Interviewer: The target is an antibiotic biosynthesis monooxygenase family protein from an unclassified Pseudomonas.

Target sequence: MPITAINTVAIHGIPGQAAPLHARLQQLLEVLLRHSGCATYGLIRSHEDDNTWIMTGYWYSAASLIEHLNMPCLGALFELTADRLATGLRFATYRIADSASS

Starting binder: MRKVDVEIQFDVFFPKDKNGREVAVVIAKVRVRDDNGNERVYRFTFYNVDDPKRIQKIFQAIYNFFFFRYFNQ

Backbone model:
Amino acid sequence: MPITAINTVAIHGIPGQAAPLHARLQQLLEVLLRHSGCATYGLIRSHEDDNTWIMTGYWYSAASLIEHLNMPCLGALFELTADRLATGLRFATYRIADSASS
Amino acid sequence: MRKVDVEIQFDVFFPKDKNGREVAVVIAKVRVRDDNGNERVYRFTFYNVDDPKRIQKIFQAIYNFFFFRYFNQ
Repeated sequence: MPITAINTVAIHGIPGQAAPLHARLQQLLEVLLRHSGCATYGLIRSHEDDNTWIMTGYWYSAASLIEHLNMPCLGALFELTADRLATGLRFATYRIADSASS
Repeated sequence: MRKVDVEIQFDVFFPKDKNGREVAVVIAKVRVRDDNGNERVYRFTFYNVDDPKRIQKIFQAIYNFFFFRYFNQ
């Protein structure tokens, strides 16, 4: 099955909170990897900014990515801001260049 | 059918009001770029939104308005 869609979430962490933030994101990552439409999902830390974390999901279809962005488990990301572990979230989605399938 | 790239920046701030109490402010910046390279930026500001569930609903409403239309057609 080819990957057709990609999403990213950048999490702008509060300085000094890296350990609890990492733990929360890893827990979320394990849930996200169980989605059948997800080929893989990764978590990395920004090379340029120690307080920025980047999650990247790779999806077999645009429909699966849309389901992901409406999943209740993404609430864990918004809890990070309420818990003062992060100040911002940046969501982006991308199509793979070959979009001949419909 | 037009192809559009969409990005959402979602920032949560806790400024203090006149009485020194923290007030949650959510700013969503939406960037839309079409196949011709034209770009539009939309900015939404929400005040007194401190419940994570409400913040998630705001995100989903914005996302569904901009992303769902382009990924489901």

Designer: All structures and binding effects here are computational predictions, not measurements.

Interviewer: What does E7G/F14Y do to the starting binder?

Designer: Computed binding hardly moves, so the starting design remains the current lead. Glycine gives up binder Glu7's salt bridge to target Arg90. Tyr14 loses the phenylalanine's contact with target Arg84 but hydrogen-bonds to Thr81, and the binder's first strand gains backbone pairing. Losses and gains may cancel.

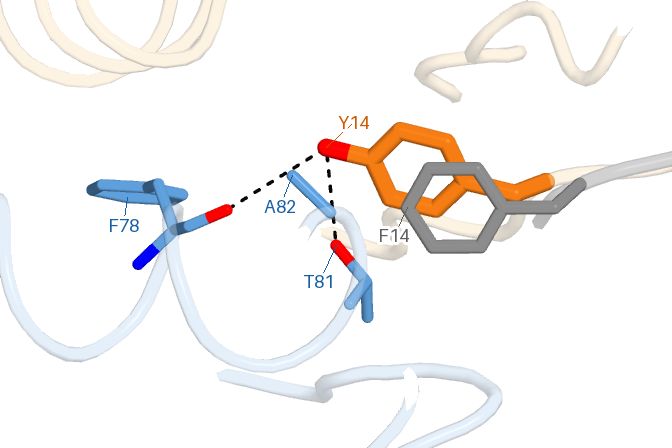
F14Y beside target Phe78, Thr81 and Ala82, with the old binder overlaid on the new pose, the old side chain gray, the new one orange and target residues blue. In every panel, a dashed line is a polar contact in that particular model; some don't hold up in repeat predictions, and the text doesn't count them.

Interviewer: And P52E/Y63V, in the binder's helix?

Designer: Predicted binding is about the same, and neither is kept. Glu52 retains proline's contacts with target Phe78 and Glu79 but loses Ala82 and brings like charges together. Val63 still reaches target Leu69, so that contact does not need a ring.

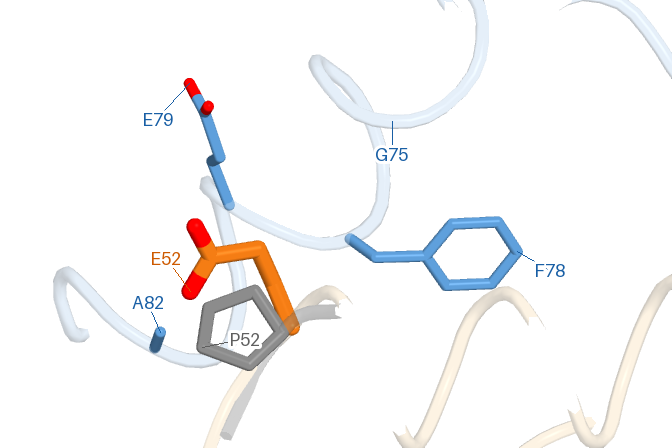
P52E with target Gly75, Phe78, Glu79 and Ala82.

Interviewer: What about F59L/F67R?

Designer: Computed binding drops sharply. In the current lead, binder Phe59 lies against target Phe78 and Phe91, and binder Phe67 against target Thr93. Shrinking one ring and swapping the other for a charge plausibly disrupts a hydrophobic face, but the mutant cannot be placed reliably, so its contacts are unknown.

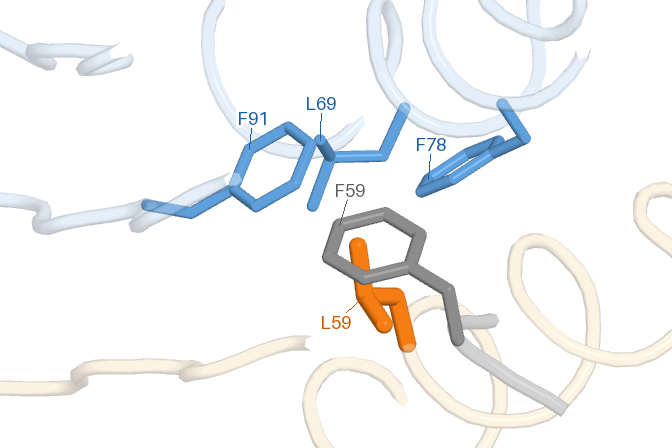
F59L with target Leu69, Phe78 and Phe91.

Interviewer: How does E7W/D35E fare?

Designer: There is no real change in computed binding, and the current lead stays. Trp7 trades the salt bridge to target Arg90 for contact with Tyr94, while the strand gains backbone hydrogen bonds. Binder loop position 35 hardly engages the target with either acid. Again, the salt bridge looks replaceable.

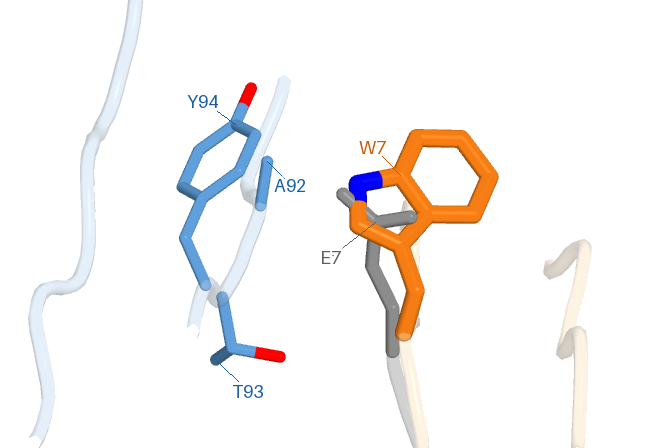
E7W with target Ala92, Thr93 and Tyr94, the old binder overlaid on the new pose.

Interviewer: What happens with V4T/F14W?

Designer: This mutant is predicted to bind more tightly and becomes the current lead. Thr4 only grazes target Arg95, as valine did. In the loop after the binder's first strand, Trp14 rests against target Arg84 and Thr87, where phenylalanine met Thr81 and Arg84. The broader ring may cover this patch better, though neither substitution is tested alone.

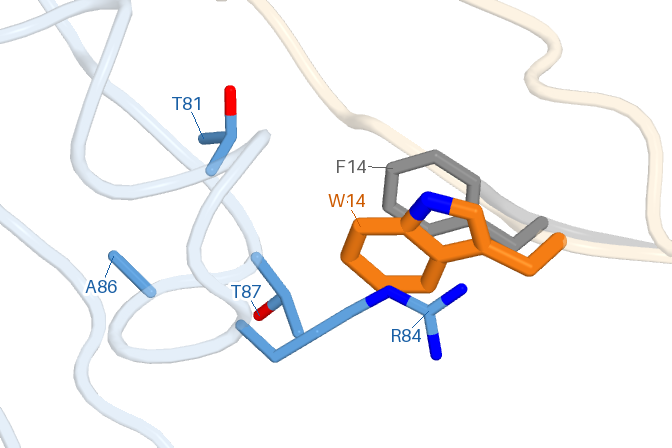
F14W with target Thr81, Arg84, Ala86 and Thr87.

Interviewer: On that background, M1I/F10V?

Designer: Computed binding holds level, so neither is adopted. Ile1 adds a backbone hydrogen bond to target Ala97. Val10 keeps the backbone pairing with target Leu89 but loses the ring's contact with Phe91. A smaller hydrophobic residue seems tolerable here, unless the new bond masks a cost.

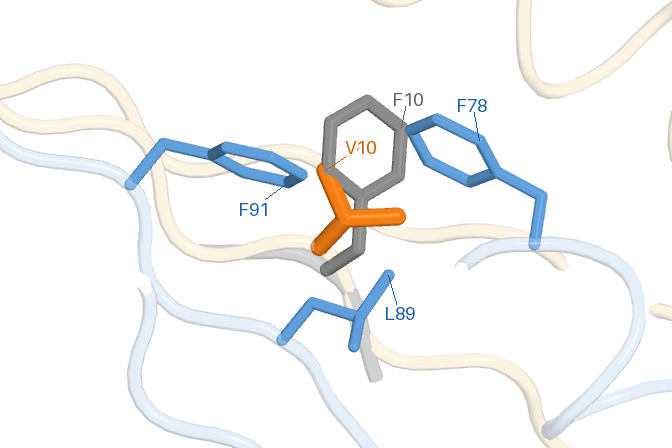
F10V with target Phe78, Leu89 and Phe91.

Interviewer: And F10Y/I55V?

Designer: Computed binding goes down. Tyr10 lies against target Phe78 and Leu89 instead of Phe91, while Val55 in the binder's helix still touches Phe78. A hydroxyl may sit poorly among these nonpolar side chains, or the shorter valine may fill the space less well.

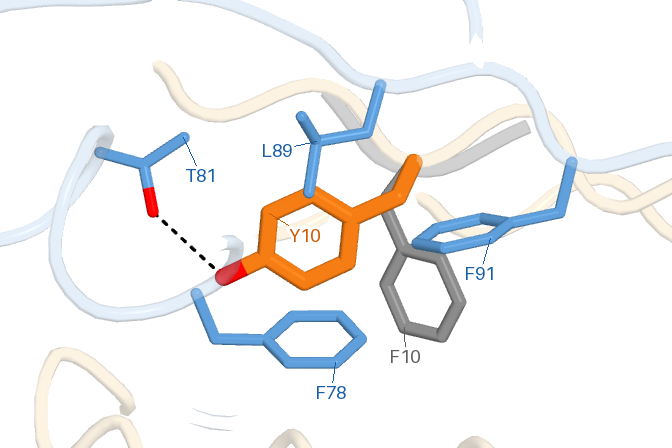
F10Y with target Phe78, Thr81, Leu89 and Phe91.

Interviewer: What comes of I8V/Q9L, on the binder's first strand?

Designer: The prediction is weaker binding. Val8 preserves the backbone pairing with target Phe91, and Leu9 leans on target Arg90 as glutamine did. Leucine lacks glutamine's hydrogen-bonding amide, but the contacts themselves do not explain the decline.

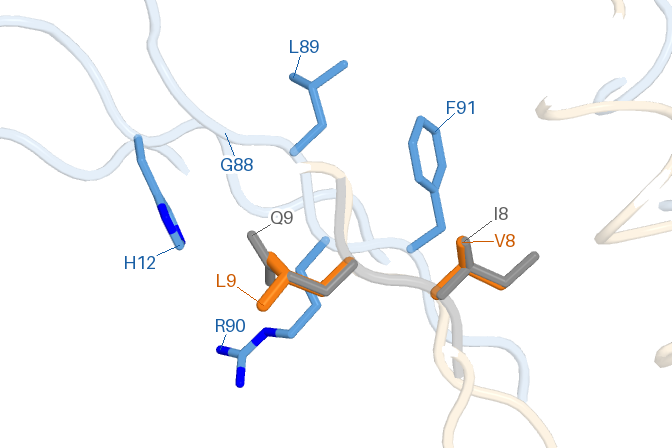
Q9L and I8V with target His12, Gly88, Leu89, Arg90 and Phe91.

Interviewer: What about I8A/F71L?

Designer: It is predicted to bind more weakly. Ala8 still pairs with target Phe91 through the backbone. Near the binder's C-terminus, Phe71 lies against target Ala62 and Arg95, whereas leucine merely brushes Arg95. The lost ring is a plausible cause, though alanine could also loosen the binder's own packing.

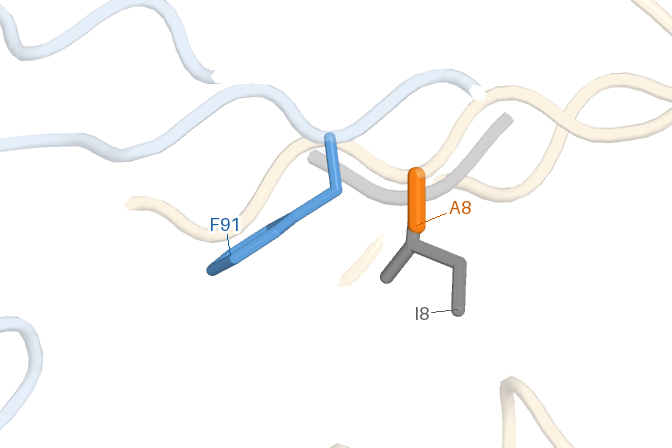
I8A with target Phe91.

Interviewer: How about F10L/V12I?

Designer: Computed binding goes up, making this the current lead. Leu10 meets target Phe78 rather than Phe91, and Ile12 keeps valine's contact with target Thr81. Both retain their backbone pairing. Binder Trp14 leaves target Thr87, touches Ala82 and hydrogen-bonds to Thr81. The aliphatic pair may fit the target's helix better and let the tryptophan settle.

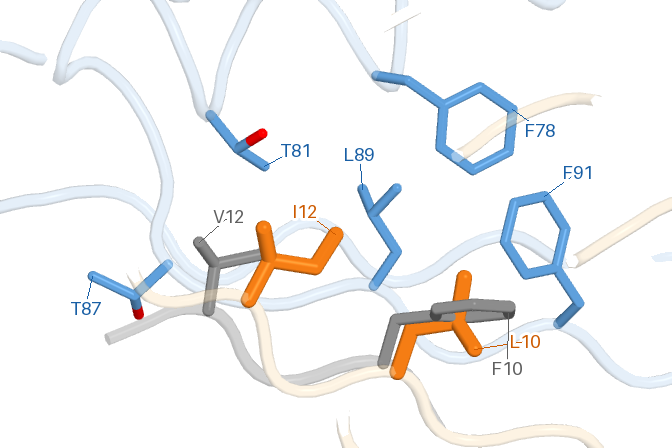
F10L and V12I with target Phe78, Thr81, Thr87, Leu89 and Phe91.

Interviewer: What does D5M/V6I do from there?

Designer: Predicted binding tightens, and this mutant takes over as the current lead. Binder Asp5 and Val6 only skim the target, whereas Met5 lies against target Tyr94 and Ile6 pairs its backbone with Thr93. Binder Thr4 also gains backbone pairing with target Arg95. The longer stretch of shared sheet probably outweighs the loss of the salt bridge and hydrogen bond to target Arg90.

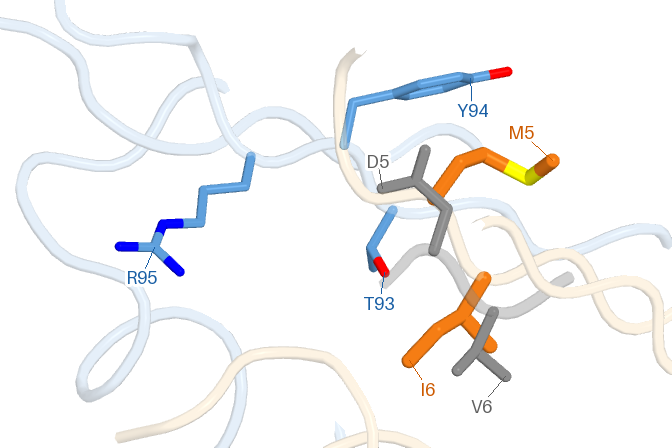
V6I and D5M with target Thr93, Tyr94 and Arg95.

Interviewer: And I8V/Y63F?

Designer: Computed binding is essentially unchanged, so the current lead stands. Val8 maintains the strand pairing. Phe63 keeps tyrosine's contacts with target Leu69 and Thr93 and adds Ile66, suggesting the hydroxyl is dispensable. Valine's apparent harmlessness here also casts suspicion on Q9L in the earlier pair, although the background differs.

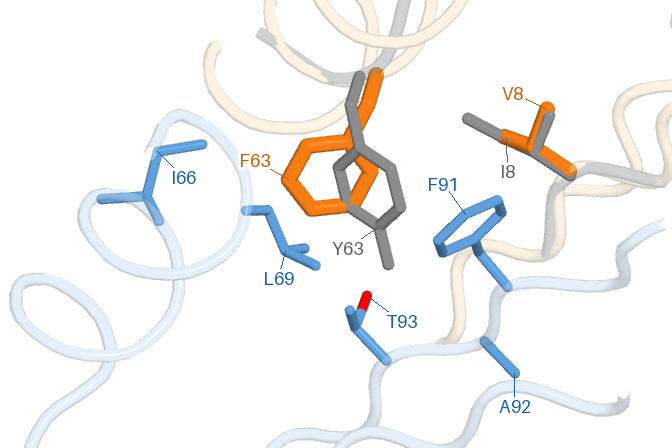
Y63F and I8V with target Ile66, Leu69, Phe91, Ala92 and Thr93.

Interviewer: What is the outcome for Q9T/P52A?

Designer: Much weaker binding is predicted. Binder Gln9 hydrogen-bonds to target His12 and lies along Arg90; the shorter threonine loses that bond and hardly reaches Arg90. Ala52 keeps target Phe78 but loses Glu79. Binder Thr4 and Trp14 lose their hydrogen bonds to the target too, so the disturbance seems to spread along the strand.

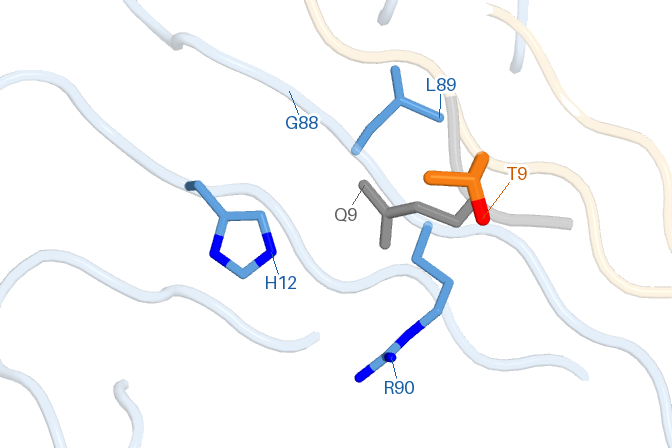
Q9T with target His12, Gly88, Leu89 and Arg90.

Interviewer: And for L10S/F71S?

Designer: Computed binding falls steeply. Ser10 keeps the backbone pairing but loses leucine's contact with target Phe78. Ser71 gives up the ring's contacts with target Thr93, Tyr94 and Arg95, along with a hydrogen bond to Arg95. Small polar side chains probably leave both patches poorly covered.

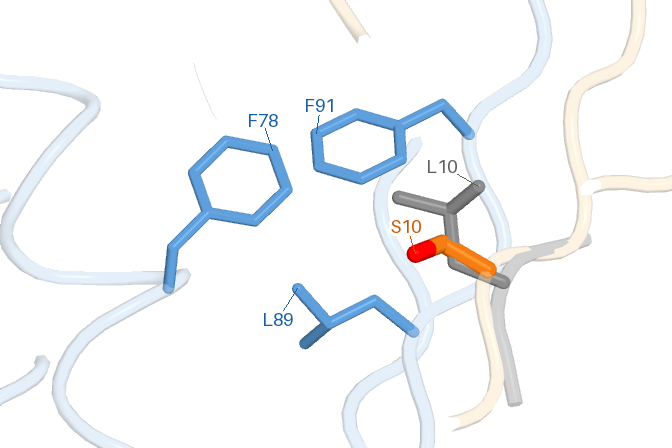
L10S with target Phe78, Leu89 and Phe91.

Interviewer: How does F59M/Y63K compare with the current lead?

Designer: It is predicted to bind more weakly. Met59 still meets target Phe78 and Phe91 but not Leu69. Lys63 keeps target Leu69, loses Thr93 and hydrogen-bonds to Asn70, while binder Asn64 loses its bond to that residue. Flexible chains may fill this largely nonpolar site less well than the original rings.

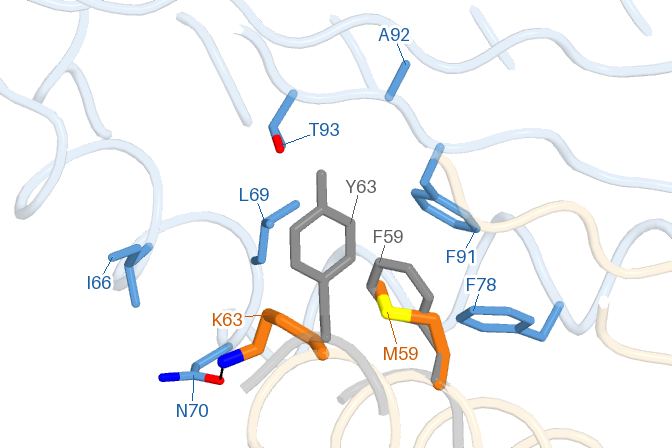
Y63K and F59M with target Ile66, Leu69, Asn70, Phe78, Phe91, Ala92 and Thr93.

Interviewer: What about Y63R/F71Y?

Designer: Computed binding declines. Arg63 behaves like the lysine, losing target Thr93 and taking over the hydrogen bond to Asn70 from binder Asn64. Tyr71 makes no lasting contact with the target, despite differing from phenylalanine by only a hydroxyl. Either substitution could be responsible.

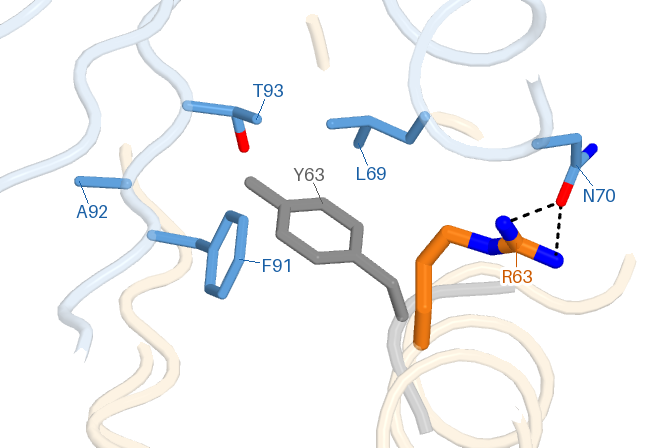
Y63R with target Leu69, Asn70, Phe91, Ala92 and Thr93.

Interviewer: And Q9Y/F59M?

Designer: This one is predicted to bind far more weakly. Tyr9 touches target His12, Leu89 and Arg90 but lacks glutamine's hydrogen bond to His12, and Met59 again misses target Leu69. Extra bulk does not appear to compensate, nor does the return of binder Glu7's salt bridge.

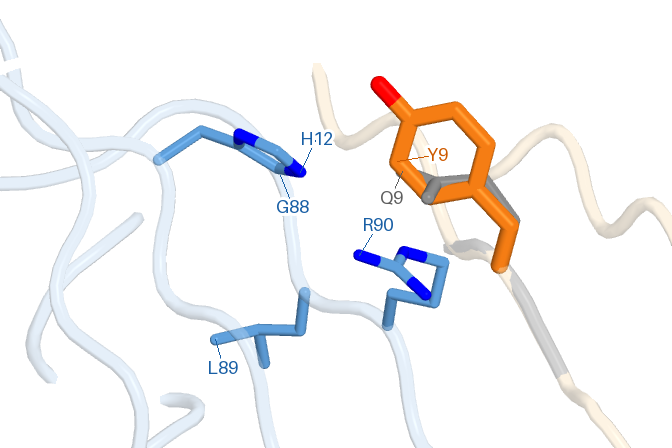
Q9Y with target His12, Gly88, Leu89 and Arg90.

Interviewer: What happens with I55K/F71Y?

Designer: Computed binding goes down. Lys55 keeps target Phe78 and reaches Thr81, while binder Trp14 loses its hold on Thr81, perhaps crowded out by the lysine. Tyr71 touches target Arg95 but lacks phenylalanine's hydrogen bond there and its contacts with Thr93 and Tyr94.

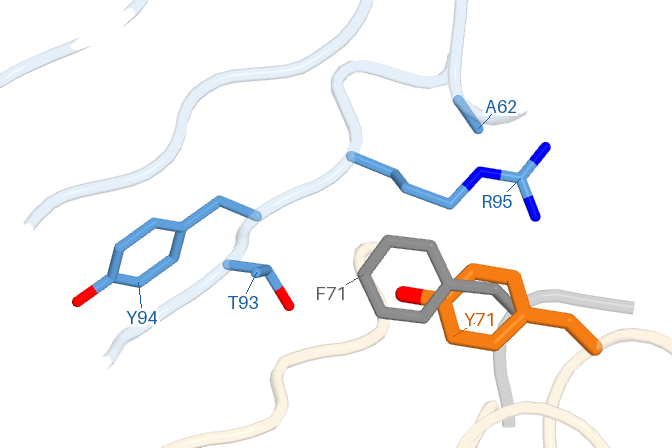
F71Y with target Ala62, Thr93, Tyr94 and Arg95.

Interviewer: How about I6Y/Q60Y?

Designer: Predicted binding weakens. Tyr6 preserves the backbone pairing with target Thr93. In the binder's helix, Tyr60 still touches target Asn70 but loses glutamine's hydrogen bond to its backbone, and binder Asn64 loses its bond to Asn70 as well. That spot may suit amides better than a bulky ring.

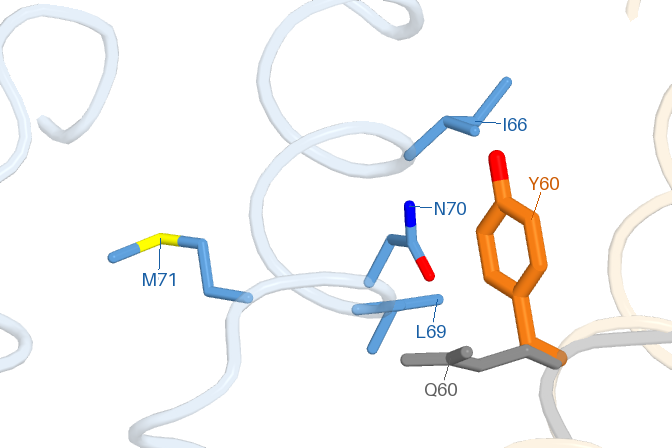
Q60Y with target Ile66, Leu69, Asn70 and Met71.

Interviewer: Which design is best overall?

Designer: The current lead, carrying V4T/D5M/V6I/F10L/V12I/F14W. It is predicted to bind much more tightly than the starting binder, with a confidently modelled interface.

Final binder: MRKTMIEIQLDIFWPKDKNGREVAVVIAKVRVRDDNGNERVYRFTFYNVDDPKRIQKIFQAIYNFFFFRYFNQ

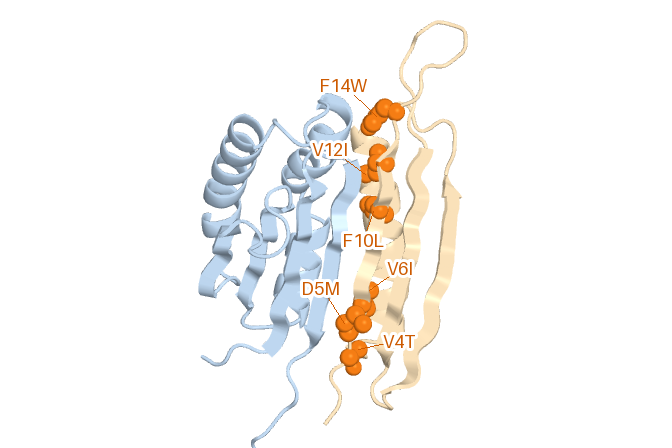
The final complex, with the target pale blue, the binder pale orange and side chains that differ from the start as orange spheres.

Interviewer: So what does this target want from a binder?

Designer: The predictions favor a strand that extends the target's sheet, with binder positions 4, 6, 8, 10 and 12 pairing along target Thr87 to Arg95. On and beside that strand, they favor Met5 against target Tyr94, isoleucine at 6, Leu10 against target Phe78, and Ile12 and Trp14 at target Thr81. Binder Gln9 supplies a long polar side chain that reaches target His12.

They also favor a hydrophobic face on the binder's helix, with Ile55, Phe59, an uncharged residue at 63 and Phe67 covering target Phe78, Phe91, Leu69 and Ile66. Binder Gln56, Gln60 and Asn64 add hydrogen bonds around target Asn70 to Pro72, and binder Phe71 covers target Thr93 to Arg95.

Because substitutions come in pairs, individual preferences remain inferences. Still, the predictions argue against replacing binder Gln9, Phe59 or Phe71, against serine or tyrosine at 10, a bulky ring at 60, and positive charges at 55, 63 or 67. They give little reason to protect the salt bridge to target Arg90 at the expense of strand pairing and close nonpolar contact.